The site on this MarR family transcriptional regulator from Paenibacillus poses a mixed chemical problem. Its helices and connecting loops present nonpolar side chains interspersed with charged and polar groups, so a binder must cover the former without leaving the latter buried and unpaired. The starting design is a 67-residue minibinder with three helices and a glycine-rich loop after the first. All structures and outcomes here are computed, and experiments might show different effects.

Target sequence: MDSKDKIFRQMVSHIAASHQLHYDMTKGMPMDDITPLQYEILEFLTVKQPITLSEISECKGISMPNTSREIRKLTEKGLCEKVEDPEDRRKQYIRLSALGKEKMGMAFGHMRQLFLQQIEHVPEADLARISEALEVLEATIFRANS

Starting binder sequence: SPMEAEVFKDLMRGGFPGFGVDEKLLKKYREAFKKLVDALASGKATDEELQKLLDEYRRLRQEVFSQ

Co-folded model of the target and the binder:
Amino acid sequence: MDSKDKIFRQMVSHIAASHQLHYDMTKGMPMDDITPLQYEILEFLTVKQPITLSEISECKGISMPNTSREIRKLTEKGLCEKVEDPEDRRKQYIRLSALGKEKMGMAFGHMRQLFLQQIEHVPEADLARISEALEVLEATIFRANS
Amino acid sequence: SPMEAEVFKDLMRGGFPGFGVDEKLLKKYREAFKKLVDALASGKATDEELQKLLDEYRRLRQEVFSQ
């Protein structure tokens, strides 16, 4: 296994670790009126809005009928809204409403607090090395071809 | 390989809900995810092995995220 393929395999494991971290940061979050699937959609919208139903469906791996149904439910709850493309009225984009942004802001605050607790006892020297490693990743593997 | 690329794409979509799911079901889902990750990360799994693990992962994911 060459060094580049080895790094690819390590990235697979890193992705898995990041999902575990996300789980730890969302565990016990008070979202009683929202299903796990609805939360996934809201979280995705937080970083990707405005986007179409088909983009949500493809990126999250949810069928178009199920995506449409969940967006309708979220819209009825006042958490999402549809916006028409002024250039093509047949294109409808989905975004967070003001209430949706507020709810997701609280969720992010909860996750941030749990993350800070998880690294509370990490020695300062290790924090510095983590920051340096993240800078290397941002300059190489995570560099966009934009 | 095309099979490895398909698995990787599904792993990028992954996530474990922190609420609203039966604990036994969530445990099975997380175990299936781990098996799929370990197989892909090893670089030694056959396409047949990856397909079996992917099918089980997708089945459990659907159960976790369905109403």

Mutations always refer to the binder. Each variant is built on and compared with the current lead, initially the starting design.

## G15L/G20I

These loop glycines have only marginal contacts, G15 with target H19 and E40, and G20 with target P36. Predicted affinity falls, and the starting design stays. L15 rests against E40 and I20 against P36, while binder G18 gains a backbone hydrogen bond to target T26 and binder F16 loses target Q20. The loop may need glycine's flexibility at one or both positions.

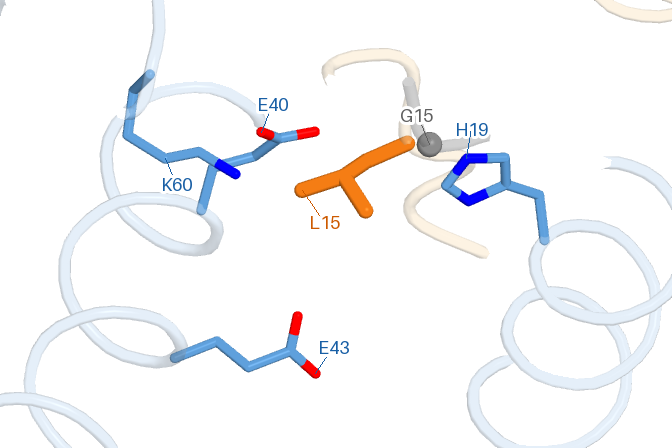
G15L is shown near target H19, E40, E43 and K60, with the old residue gray, the new one orange and the target blue. In every panel, a dashed line is a polar contact in that particular model; the text follows the consensus of the predictions, so the two can differ.

## R30I

In helix 2, binder R30 hydrogen-bonds to target Q20 and lies against Y23. Predicted affinity is essentially unchanged, and the mutation is dropped. I30 makes no lasting target contact, suggesting that arginine's interactions bring little net benefit.

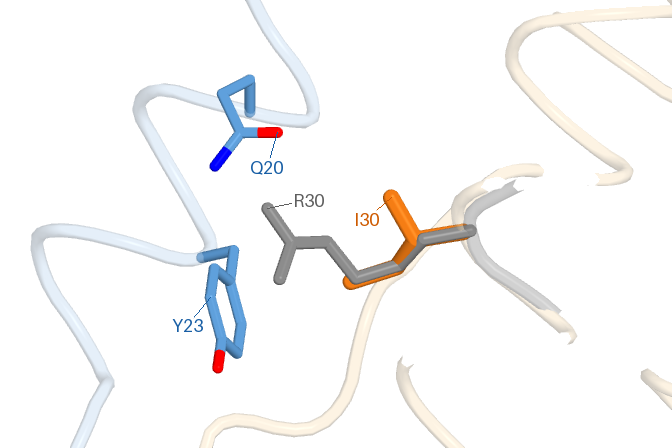
R30I is shown with target Q20 and Y23.

## M12V/R30M

Binder M12, in helix 1, touches target I15, while R30 engages target Q20 and Y23. The pair is predicted to improve binding and becomes the current lead. The V12 backbone hydrogen-bonds to target H19 as binder G14 loses its bond there, and M30 retains only Y23. A smaller residue at 12 may reseat the helix, and methionine suits an aromatic neighbor, but neither effect is isolated.

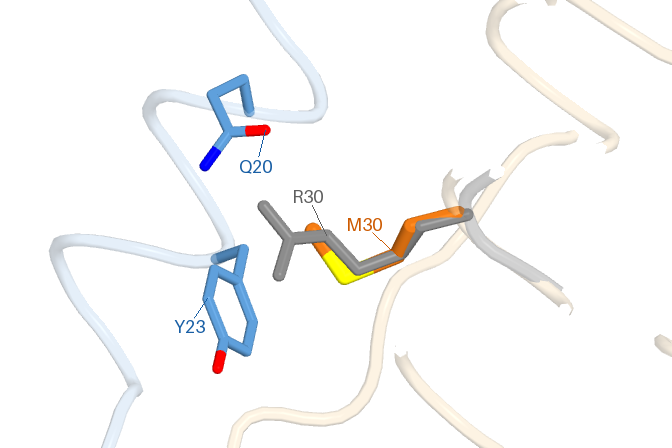
R30M is shown with target Q20 and Y23.

## F19L

From the loop, binder F19 contacts target M31 and Y39. Leucine is predicted to impair binding and is not kept. It retains Y39 but loses M31, probably because it cannot span this hydrophobic patch as the ring does.

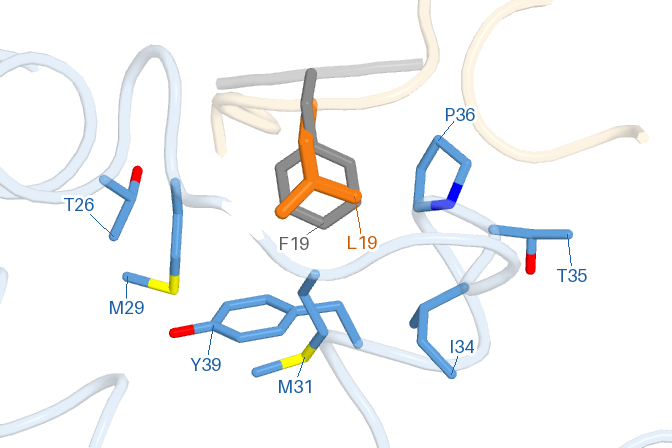
F19L is shown among target residues including M31, P36 and Y39.

## E4D/L11W

In helix 1, binder E4 forms a salt bridge with target R9, and the L11 backbone hydrogen-bonds to target H19. Predicted affinity falls sharply, so the current lead stands. D4 loses the bridge, W11 meets target V12, I15 and A16, and binder G14 replaces it in bonding to H19. The bulky indole may disturb the fit between helices, although its effect cannot be separated from that of E4D.

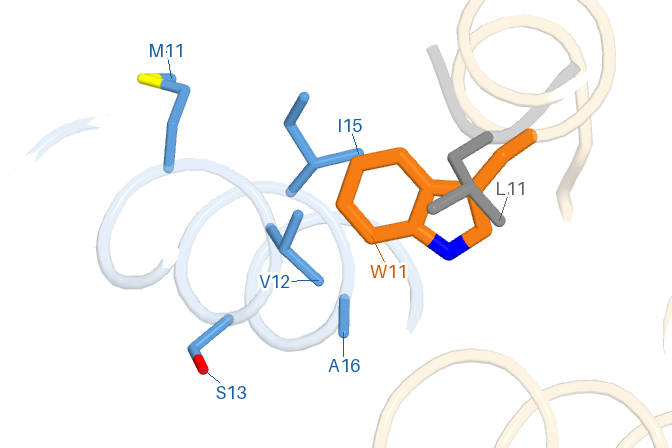
L11W is shown near target residues including V12, I15 and A16.

## F33Y/K34H

In helix 2, binder F33 lies against target A16 and H19, whereas K34 has no persistent target contact. Predicted affinity rises, and both mutations are carried forward. Y33 keeps A16 but no longer steadily contacts H19, and H34 grazes target Q20. These contacts do not explain the gain or show which mutation supplies it.

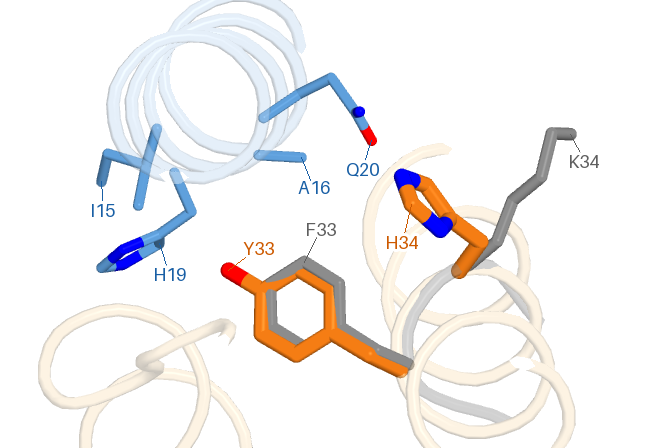
F33Y/K34H is shown with target I15, A16, H19 and Q20.

## F65W

Binder F65, in helix 3, covers target P36, L37 and E40. Tryptophan makes little difference to predicted affinity and is not adopted. It covers the same residues, while binder F19 replaces V21 against P36 and binder G14 bonds to target H19. The patch apparently accepts either ring.

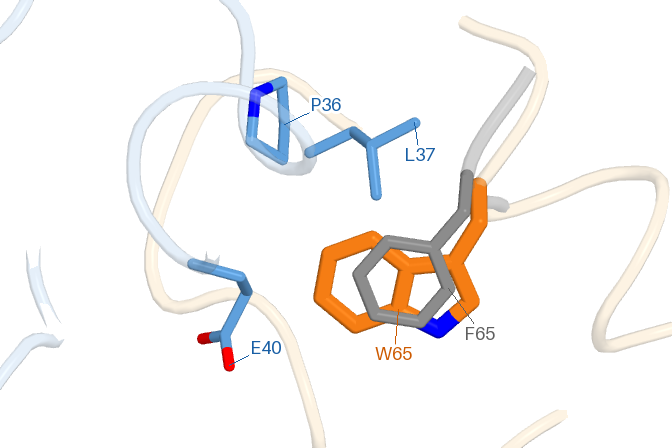
F65W is shown with target P36, L37 and E40.

## K28E

Binder K28, in helix 2, has no sustained contact with the target. Predicted affinity holds level, and lysine stays. E28 is equally uninvolved, which probably explains why the charge reversal is tolerated.

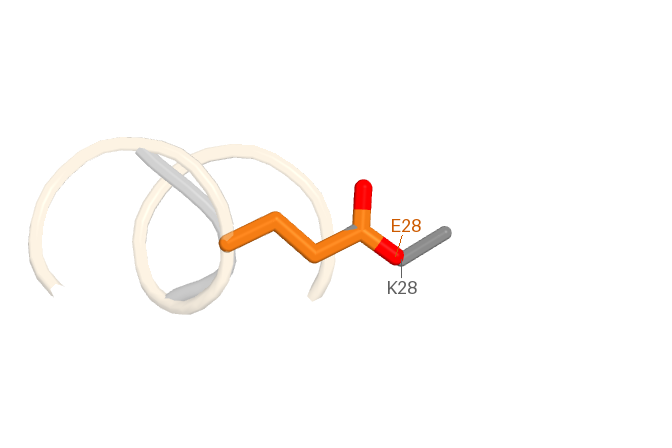
K28E is shown with no target residue close enough to draw.

## M30R/V37A

Along helix 2, binder M30 touches target Y23 and V37 touches target A16. No clear change in binding is predicted, and the current lead remains. R30 keeps Y23, A37 only brushes target V12 and A16, and binder H34 now reaches A16, perhaps offsetting the smaller side chain.

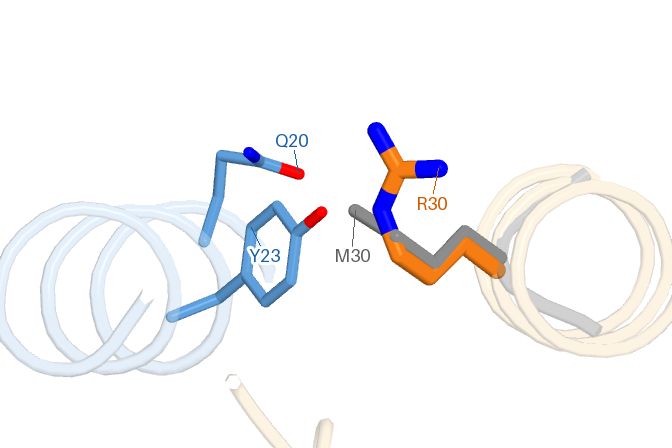
M30R is shown with target Q20 and Y23.

## M30R/R59K

Binder M30 rests on target Y23, while R59, in helix 3, makes no steady target contact. This combination is predicted to impair binding and is discarded. R30 keeps Y23 and hydrogen-bonds to target Q20, and K59 stays off the interface. The contacts do not account for the decline. Since M30R was tolerated alongside V37A, R59K may act indirectly, but it is not tested alone.

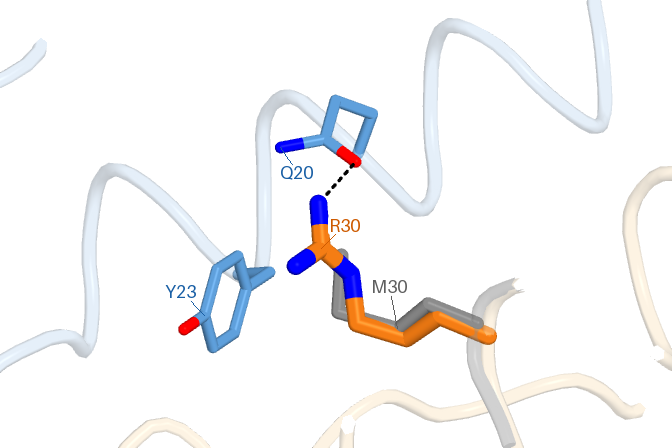
M30R is shown beside target Q20 and Y23.

## R13D/F65I

Binder R13, in helix 1, hydrogen-bonds to the backbone of target C59 and lies along K60 and G61, while F65 covers target P36, L37 and E40. Predicted affinity falls, and neither mutation is kept. Both new residues lose contact with the target, binder V21 leaves P36, and binder G14 bonds to target H19. Aspartate lacks arginine's reach and hydrogen-bond donors, and isoleucine is smaller than phenylalanine, so either could be responsible.

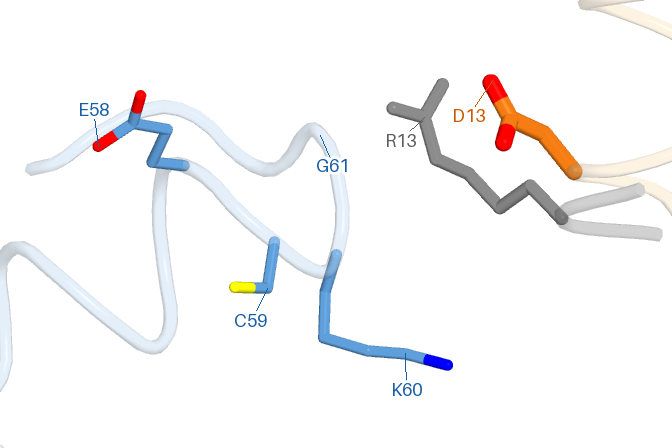
R13D is shown with target E58, C59, K60 and G61.

## E4Y

Binder E4 pairs with target R9 in a salt bridge. Tyrosine is predicted to improve binding and joins the current lead. Y4 has no steady target contact, but binder L40 now meets target F8, and the backbone hydrogen bond to R9 passes from L40 to binder A41. The bridge is dispensable here, and the benefit may come indirectly from a reseated helix 2.

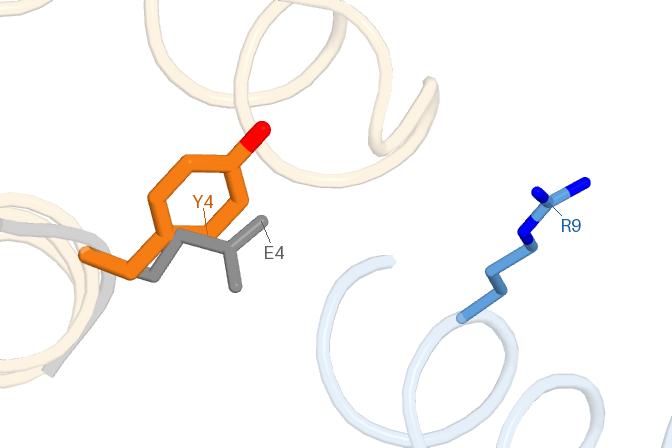
E4Y is shown with target R9.

## F16M

In the loop, binder F16 fits against target H19, Q20 and Y23. With methionine, predicted affinity falls, so phenylalanine stays. M16 loses Q20, binder A41 loses its bond to target R9, and binder G14 bonds to H19. A flat, rigid ring probably fills this space better than a flexible chain.

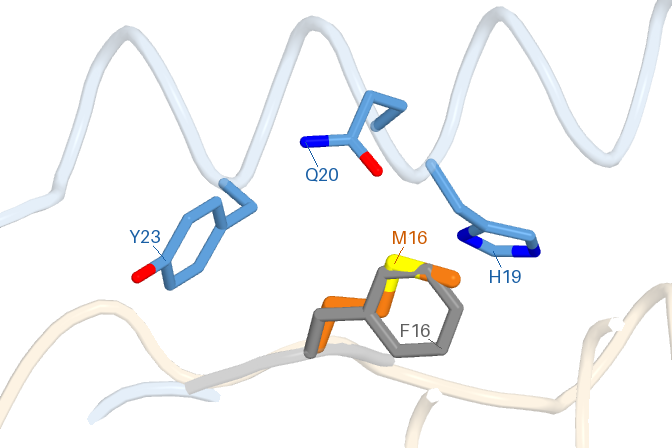
F16M is shown with target H19, Q20 and Y23.

## F8Y

Binder F8, in helix 1, sits against target F8, V12 and I15. Predicted affinity hardly moves, and the mutation is set aside. Y8 keeps the same partners, so its hydroxyl seems tolerated but unproductive.

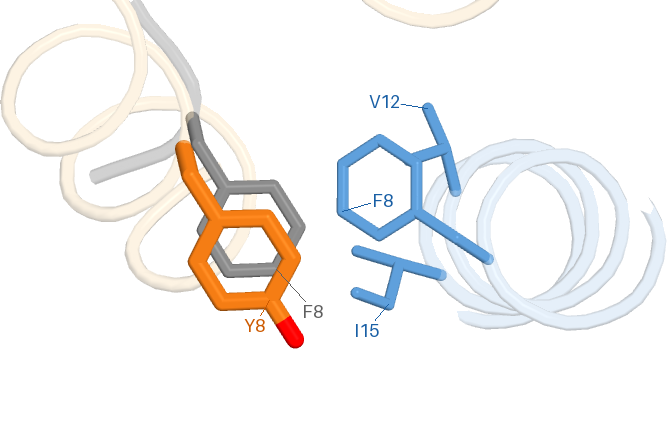
Binder F8Y is shown with target F8, V12 and I15.

## F8I

Isoleucine replaces the same binder ring against target F8, V12 and I15. The predicted effect on binding is negligible, and the current lead is retained. I8 touches only target F8, suggesting that the ring's other contacts add little.

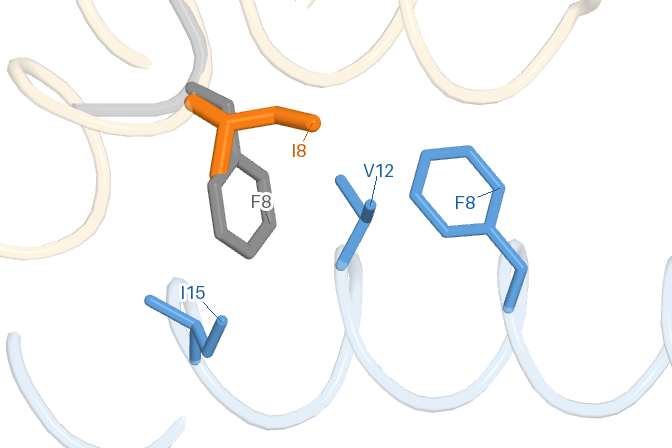
Binder F8I is shown with target F8, V12 and I15.

## L26F

Binder L26, in helix 2, contacts target Y23. Phenylalanine is predicted to impair binding severely and is rejected. F26 still touches Y23, but binder F16 loses that contact and gains a backbone hydrogen bond to target H22, while binder R13 loses target K60. The larger ring probably crowds F16 and displaces the loop.

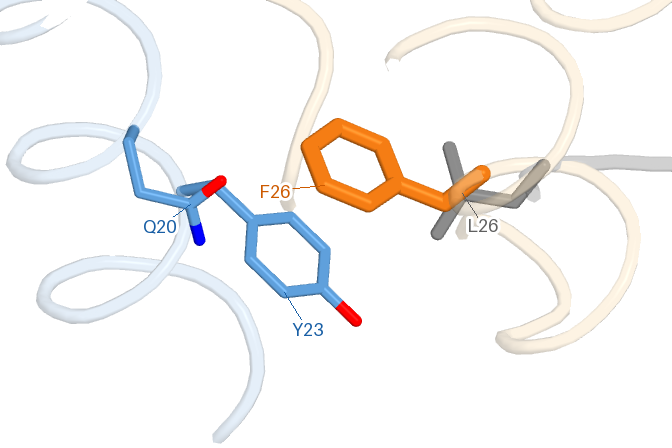
L26F is shown with target Q20 and Y23.

## What the target favors

The best design carries E4Y/M12V/R30M/F33Y/K34H. It is predicted to bind far better than the starting design, and its interface is modelled with confidence.

Final binder sequence: SPMYAEVFKDLVRGGFPGFGVDEKLLKKYMEAYHKLVDALASGKATDEELQKLLDEYRRLRQEVFSQ

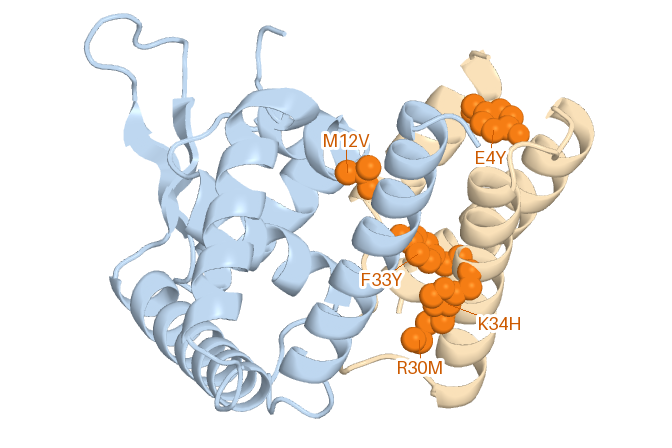
The final complex is shown with the target pale blue, the binder pale orange and the side chains that differ from the start as orange spheres.

The predictions favor aromatic rings in the binder's loop, with F16 against target H19, Q20 and Y23, and F19 against target M31 and Y39. They prefer leucine to phenylalanine at binder position 26, beside target Y23. Binder R13, bonding to the backbone of target E58 and C59, and an aromatic residue at 65, over target P36, L37 and E40, appear worth keeping, although the two were removed only together.

Binder V37, L40 and A41 provide nonpolar cover around target V12, and the backbones of binder L11 and V12 hydrogen-bond to target H19. Tyrosine is favored at binder position 4, as are the pairs V12/M30 and Y33/H34. Binder position 8 accepts aromatic or aliphatic side chains, and 28 accepts either charge.

The predictions argue against giving up the rings at binder positions 16 and 19 or adding bulk at 26 and, less certainly, against tryptophan at 11 or large residues in place of glycines 15 and 20. New contacts alone do not ensure higher predicted affinity.